# Designing a minibinder for a head-tail adaptor protein

The starting design is an 80-residue minibinder that rests two helices against its target, a head-tail adaptor protein from Methylocystaceae.

Target: MQAGRMRYLVTIRRREVIPGDPGGVPRGDYADAFTTRAAFAQLSAMKAAEAGLVEDQAHGQLTVYDCAQNRTITAADRISFAGADWSIESVQLPDKLRRWIKIDVARKIGG

Starting design: SARLYELRDRILEAFQRLMNEVEAFNPSPENDRKLDEIEEAIFNSEGMREAAEIAKKFVSDIAEELVEIMLEYAKEYESQ

Here is the predicted structure of the unmutated complex.
């Protein structure tokens, strides 16, 4: 990925651990965890339908650098960018050159 | 090596801050190409020293424009 195509500054949002909750399972409200640069490619409605994805949502893929901070991102997190809040459908394994992490995301259309 | 991967993580995290500053200050195709050169060096260790010099110049150029404008303001203010 060319650095010039990493145009979005996205915010990773993560559930906080509720004070006193045993085991440390995060079940609190989402809070901003950190920001990172990302490239974004949105799937067309036709391509999303061909992949069997939910038709009332927008789907796309973010690309971020494979670094220690970004390796903490999981499907339990959410991502805020472009004025919207996106759910994480999957976090793909890095390529064997360990350069980028691909994150499949979705949001409600009209939301 | 494990040490080099740790440094690469730290470089990538810092590099994103440089990308933010360049976009905020002076986005251009020329600057994008220079950022691409730094990125390539991060993924290919051989060019790391040269990439560091490119990154250093970005920081210097951003500060230089601000300082020039501030000094122009000071000159005008002091002439009153």
């Amino acid at each position: 990925m060319q650095a010039g195509r990493m145009r979005y500054l996205v915010t990773i949002r993560r559930r906080e651990v509720i004070p006193g909750d045993p085991g440390g399972v995060p079940r609190g409200d989402y809070a901003d965890a950190f920001t990172t640069r990302a490239a974004f490619a949105q799937l067309s409605a036709m391509k999303a339908a061909e992949a069997g994805l939910v038709e009332d949502q927008a789907h796309g893929q973010l690309t971020v650098y494979d670094c220690a901070q970004n390796r903490t991102i999981t499907a339990a997190d959410r991502i805020s960018f472009a004025g919207a809040d996106w759910s994480i459908e999957s976090v793909q394994l890095p390529d064997k050159l360990r350069r980028w992490i691909k994150i499949d995301v979705a949001r409600k259309i009209g939301g | 090596s494990a040490r080099l991967y740790e440094l690469r993580d730290r470089i990538l995290e810092a590099f994103q801050r440089l990308m933010n500053e360049v976009e905020a200050f002076n986005p251009s195709p020329e600057n994008d190409r220079k950022l691409d050169e730094i990125e390539e060096a991060i993924f290919n260790s051989e060019g790391m020293r040269e990439a560091a010099e490119i990154a250093k110049k970005f920081v210097s150029d951003i500060a230089e424009e601000l300082v020039e404008i501030m000094l122009e303001y000071a000159k005008e203010y002091e002439s009153q």

Nothing here comes from an experiment: all structures and effects on binding are computed.

On binder helix 1, L12, F15, Q16 and M19 gather around target Y65, a strand residue. Binder D9 and E13 meet target C67, A68 and Q69, while binder N20 and E23 engage target R37. Helix 2 lays D32, D36 and E39 along the target's N-terminal segment, and its E39 and F43 also reach target Y65.

Each variant is made from the best design so far and compared with it.

## 1. L12Y

L12Y, in helix 1, is predicted to weaken binding. Tyrosine keeps the leucine's contacts with target Y65 and C67, adds D66 and hydrogen-bonds to the R98 backbone. However, binder E13 and D36 lose hydrogen bonds, and F15 leaves target A3. Accommodating the ring may disturb both helices, and L12 stays.

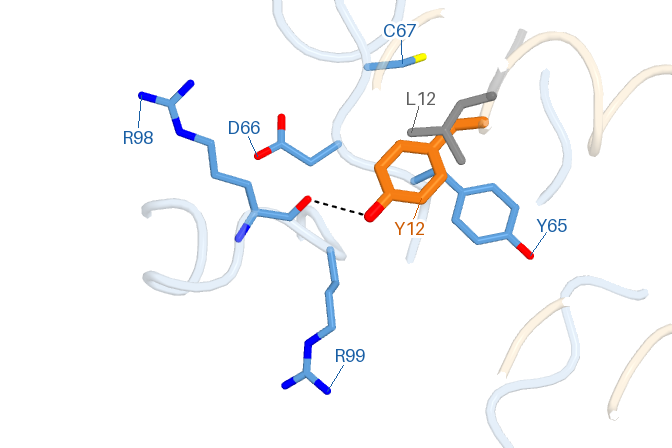
L12Y near target Y65, C67 and R98, with the old side chain gray, the new one orange and target residues blue. These views use one predicted model apiece and draw its polar contacts as dashes; a bond that most other predictions lack is treated as absent in the text.

## 2. M19E/E23D

With M19E/E23D in helix 1, the modelled interaction gets weaker. Both new acids form salt bridges with target R37, and E19 hydrogen-bonds to target Y65, but the methionine's packing against target A3, M6 and Y65 disappears. Losing this nonpolar cover is a plausible cost, although the replacements are not separated. Neither is kept.

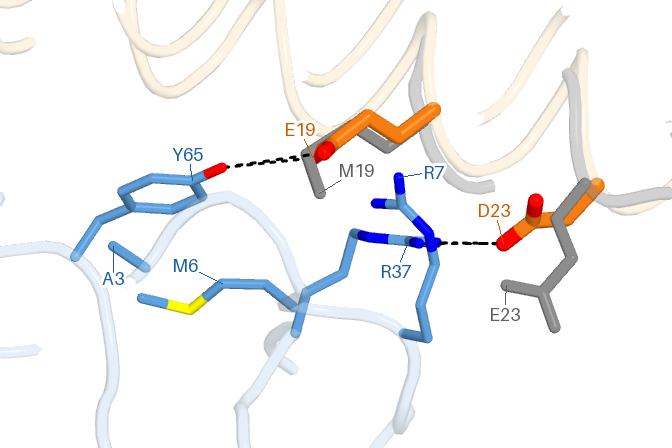
M19E/E23D beside target A3, M6, R37 and Y65.

## 3. Y5R/D32W

Y5R/D32W outperforms the starting design in silico. On helix 2, D32 touches only target G4, whereas tryptophan spreads across A3, G4 and R7. On helix 1, the arginine gives up the tyrosine's contact with target R98. Small residues leave room for a flat ring to approach, which may explain the gain, but neither replacement is tested alone. Both are carried forward.

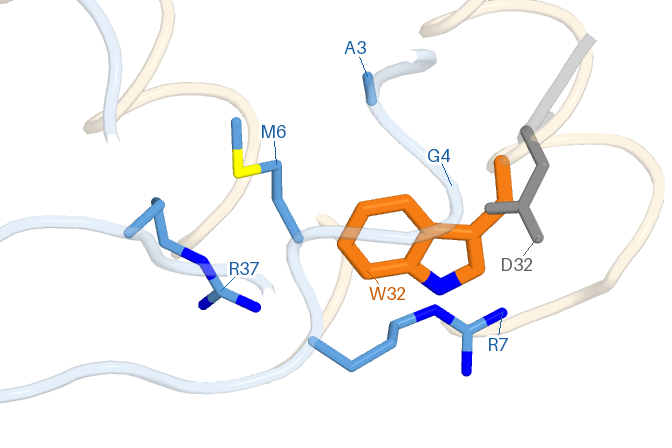
D32W with target A3, G4 and R7.

## 4. E39Q

E39Q, in helix 2, leaves predicted binding about the same. The amide keeps hydrogen bonds to target Y65 and the A3 backbone, adds one to the M1 backbone, and trades contact with Q2 for W100. Binder F15 loses target A3. Gains and losses may cancel, and E39 is retained.

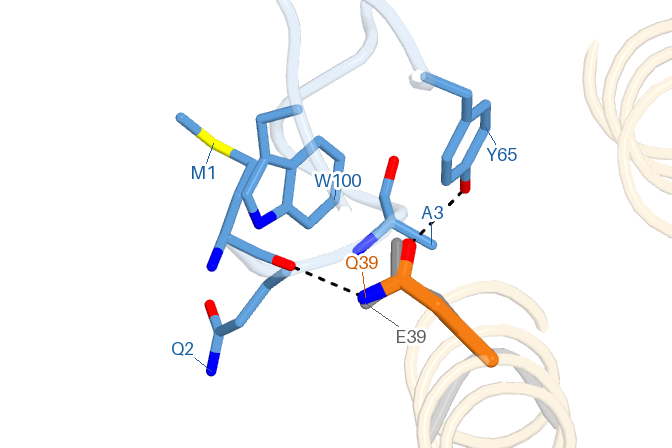
E39Q among target M1, A3, Y65 and W100.

## 5. E13Y

The helix 1 replacement E13Y is expected to hurt. Glutamate lies against target C67 and hydrogen-bonds to the Q69 backbone, while tyrosine only grazes Q69. Binder L12 also loses target C67, so this patch appears to loosen. The variant is set aside.

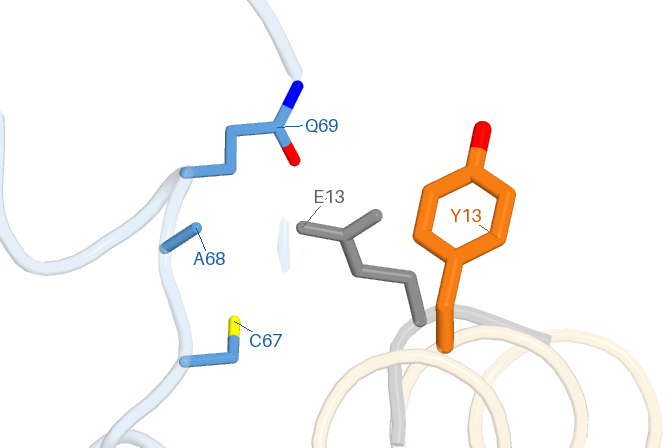
E13Y facing target C67, A68 and Q69.

## 6. E13Y/E23D/K34L

With E13Y/E23D/K34L, the modelled interaction gets stronger. Y13 again only brushes target Q69, the shorter D23 preserves the salt bridge to target R37, and position 34 on helix 2 makes no lasting target contact before or after. The contacts do not explain the gain. Since E13Y alone underperforms, the benefit presumably involves one or both companions. All three are carried forward.

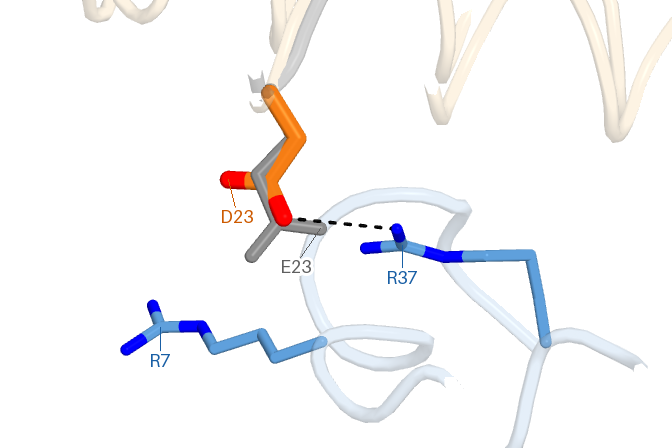
E23D near target R7 and R37.

## 7. D9E

D9E makes little difference to predicted binding. The longer helix 1 acid keeps the contacts with target C67 and A68 and reaches R71 for a salt bridge. Competition from water and the cost of ordering a flexible chain may offset that attraction. D9 stays.

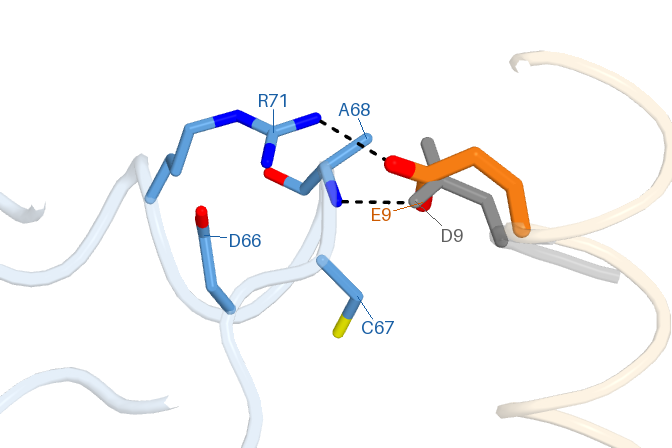
D9E with target C67, A68 and R71.

## 8. E39F

E39F is predicted to weaken binding greatly. The ring touches target A3, Y65 and W100 but cannot reproduce the glutamate's hydrogen bonds to Y65 and the A3 backbone. Binder F43 also loses target Y65. Despite its aromatic neighbours, this site seems to need a polar tip, and the replacement is dropped.

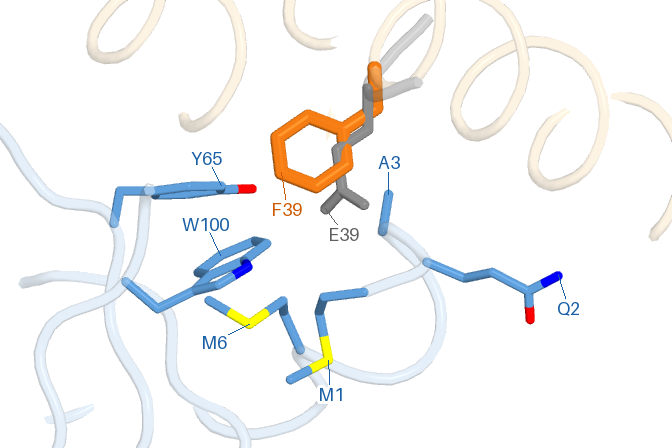
E39F amid target A3, Y65 and W100.

## 9. E39Q

E39Q, now made alongside Y13, D23 and L34, is expected to help. Unlike a carboxylate, the amide can donate a hydrogen bond. It bonds to the target M1 backbone in place of A3, keeps the bond to Y65 and touches W100. Binder Y13 also settles against target C67 and Q69, bonding to the latter's backbone, though binder F15, Q16 and D36 lose contacts.

The same replacement is neutral in variant 4, so its value appears to depend on the surrounding sequence, perhaps through Y13. Q39 joins the best design so far.

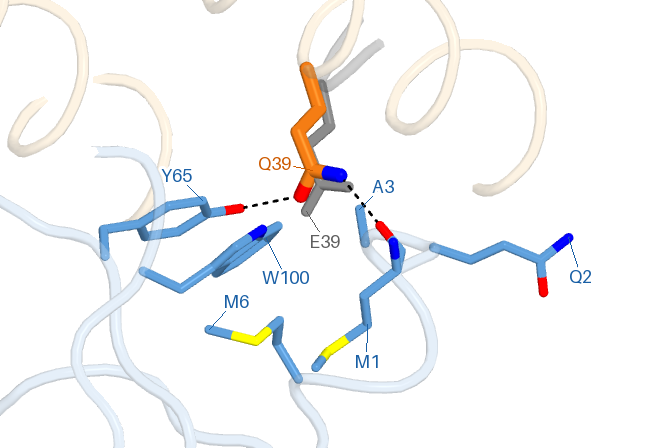
E39Q beside target M1, A3, Y65 and W100.

## 10. L12F/M19F/F43Y

L12F/M19F/F43Y underperforms by a wide margin in silico. Both phenylalanines keep their predecessors' partners. Y43 gains a hydrogen bond to the target R99 backbone but leaves Y65, and binder W32 loses target A3. Crowding around target Y65 is possible, though no single replacement can be blamed. None is kept.

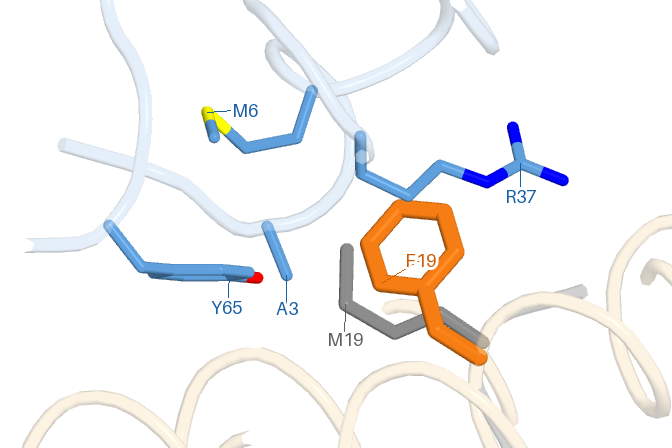
M19F against target A3, M6, R37 and Y65.

## 11. D9T/D36E

D9T/D36E is expected to hurt severely and is discarded. Beforehand, D9 on helix 1 hydrogen-bonds to the backbone of target A68, and D36 on helix 2 to that of target A3. Such bonds may depend on aspartate's particular reach, but the variant cannot be placed reliably on the target, so its contacts are unknown.

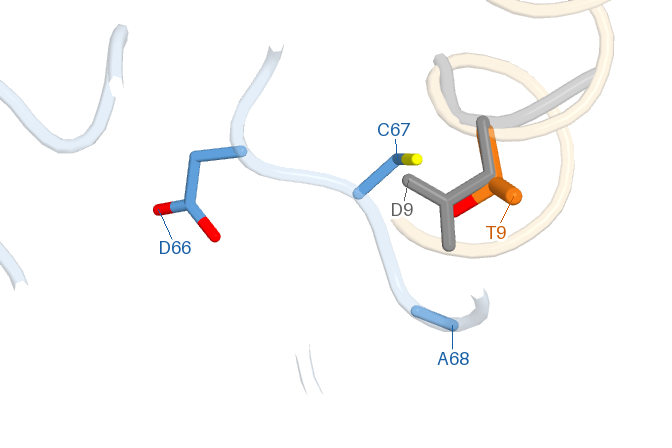
D9T near target C67 and A68, with the variant laid onto the earlier design's pose.

## 12. L35W/Q39D

With L35W/Q39D on helix 2, the modelled interaction gets much weaker. Tryptophan covers target A3 and G4, where leucine only skims A3. Aspartate, probably too short, lacks the glutamine's hydrogen bonds to target M1 and Y65, and binder Y13 loses its hold on target C67 and Q69. The added packing apparently cannot compensate, and the pair is dropped.

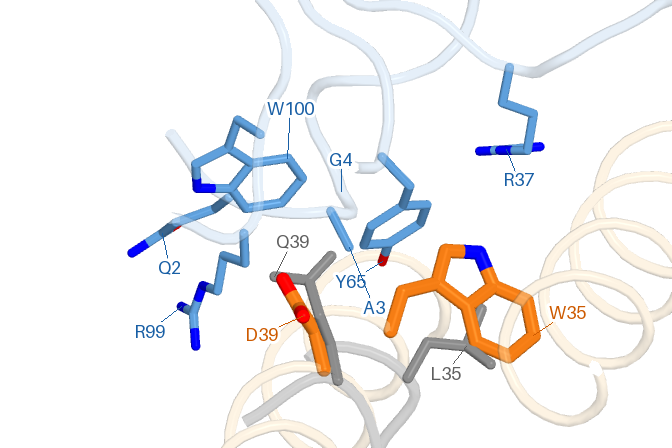
L35W/Q39D with target A3, G4, Y65 and W100.

## 13. W32R/F43W

W32R/F43W is predicted to weaken binding sharply and is not kept. It removes the ring lying over target A3 and G4 and enlarges the one meeting target Y65, R99 and W100. Either could unsettle helix 2, but without a trustworthy bound structure the cause remains open.

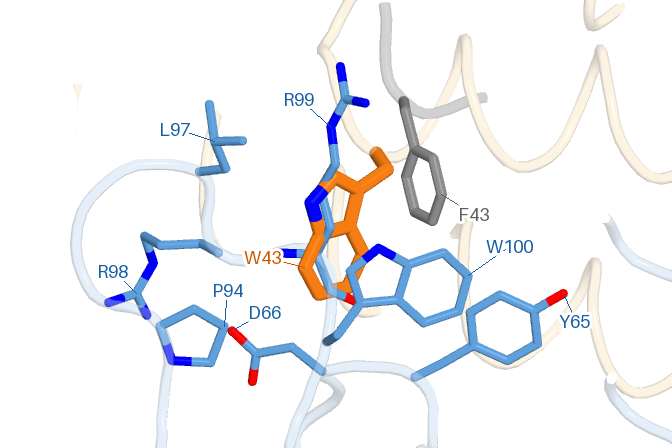
F43W near target Y65, R99 and W100, superimposed on the earlier design's pose.

## 14. W32E/Q39L

W32E/Q39L heavily underperforms in silico and is set aside. An acid replaces the broad ring over target A3 and G4, and leucine cannot supply the amide's hydrogen bonds to target M1 and Y65. Both losses may matter, although the variant's placement is too uncertain to show new contacts.

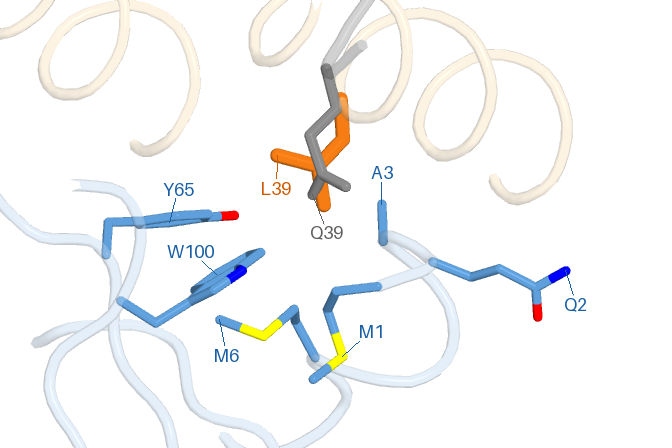
Q39L with target M1, A3, Y65 and W100.

## 15. F25E/W32D/Q39E

For F25E/W32D/Q39E, predicted binding is far weaker. Position 25 on helix 1 remains without a stable target contact. D32 forms salt bridges with target R5 and R7 but gives up A3 and G4. E39 holds only target Y65, and binder Y13 loses its contacts with target C67 and Q69. Charge pairing seems a poor substitute for the lost fit, and nothing is carried forward.

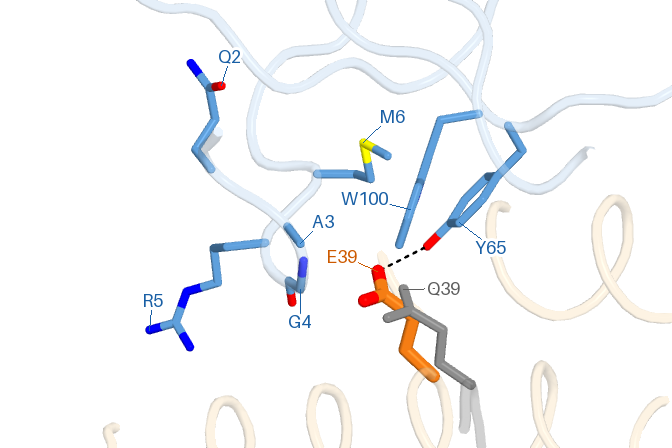
Q39E near target A3, R5, Y65 and W100.

## 16. F15W

F15W, in helix 1, is expected to hurt badly. Tryptophan still touches target Y65 and even hydrogen-bonds to it. Yet binder D9 and Y13 lose their bonds to the target backbone, and M19 loses target M6. The larger ring may shift the helix at its neighbours' expense. F15 stays.

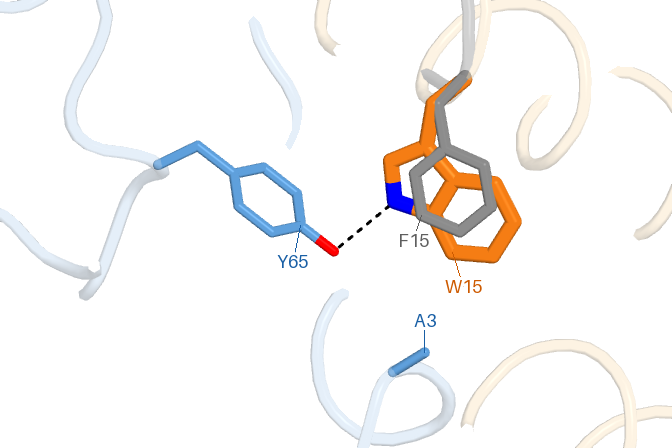
F15W beside target A3 and Y65.

## 17. Q39V

Q39V makes the modelled interaction much weaker. Valine touches target Y65 without hydrogen-bonding to it, and no longer reaches M1, A3 or W100. Binder Y13 also loses its grip, while F15, Q16 and D36 regain contacts. This single replacement suggests that glutamine's length and polar tip matter, and Q39 stays.

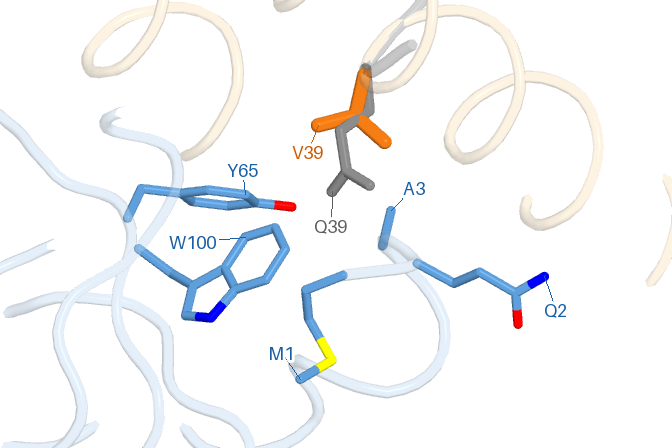
Q39V among target M1, A3, Y65 and W100.

## 18. F43E

F43E is predicted to weaken binding drastically and is discarded. Phenylalanine sits against target Y65, R99 and W100. An acid probably suits this largely aromatic site poorly, even with an arginine nearby, but no dependable bound arrangement emerges to confirm that.

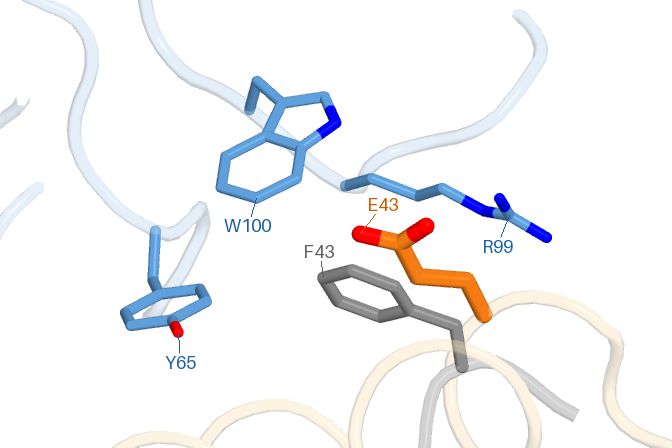
F43E near target Y65, R99 and W100, overlaid on the earlier design's pose.

## 19. F15W/D23Y/Q39I

F15W/D23Y/Q39I falls far behind in silico and is not kept. It repeats the unfavorable F15W, removes the acid paired with target R37 and takes away the amide bonded to target M1 and Y65. The complex is too uncertain to interpret, and the loss cannot be divided among the replacements.

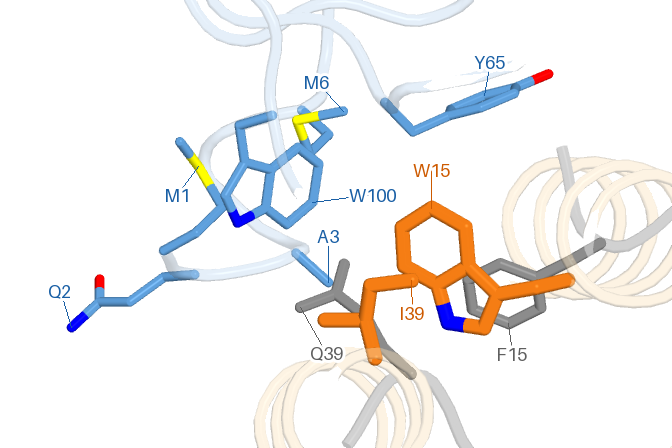
F15W/Q39I with target M1, A3, Y65 and W100.

## The final design and what the target favors

The best design overall is variant 9, carrying Y5R/E13Y/E23D/D32W/K34L/E39Q. Its predicted binding is far stronger than that of the start, and its interface is modelled with confidence.

Final design: SARLRELRDRILYAFQRLMNEVDAFNPSPENWRLLDEIQEAIFNSEGMREAAEIAKKFVSDIAEELVEIMLEYAKEYESQ

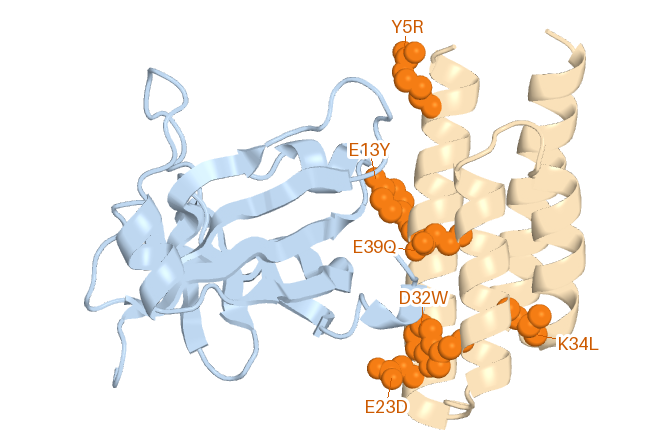
The final complex, with the target pale blue, the binder pale orange and side chains that differ from the start as orange spheres.

The predictions favor a closely fitted nonpolar core: binder L12, F15 and F43 around target Y65, with M19 against target A3, M6 and R37. Every variant that enlarges these side chains or makes one acidic underperforms, though several include other replacements.

Along the target's N-terminal segment, they favor a broad ring at binder position 32 and a glutamine at 39 that hydrogen-bonds to target M1 and Y65. The case for W32 rests on combined replacements, and the advantage of Q39 over glutamate depends on context.

Polar contacts surround this core. Binder R8, D9, Y13 and D36 bond to the target backbone, while Q16, N20 and an acid at 23 engage target R37. The modelled interface suggests keeping these hydrogen-bonding groups, although positions 8, 16 and 20 are never varied and Y13 is favored only in combination.

The predictions argue against extra bulk or negative charge in the core, charged residues at 32, and short or nonpolar side chains at 39. They also caution against trusting a new hydrogen bond or salt bridge before checking what the rest of the interface gives up for it.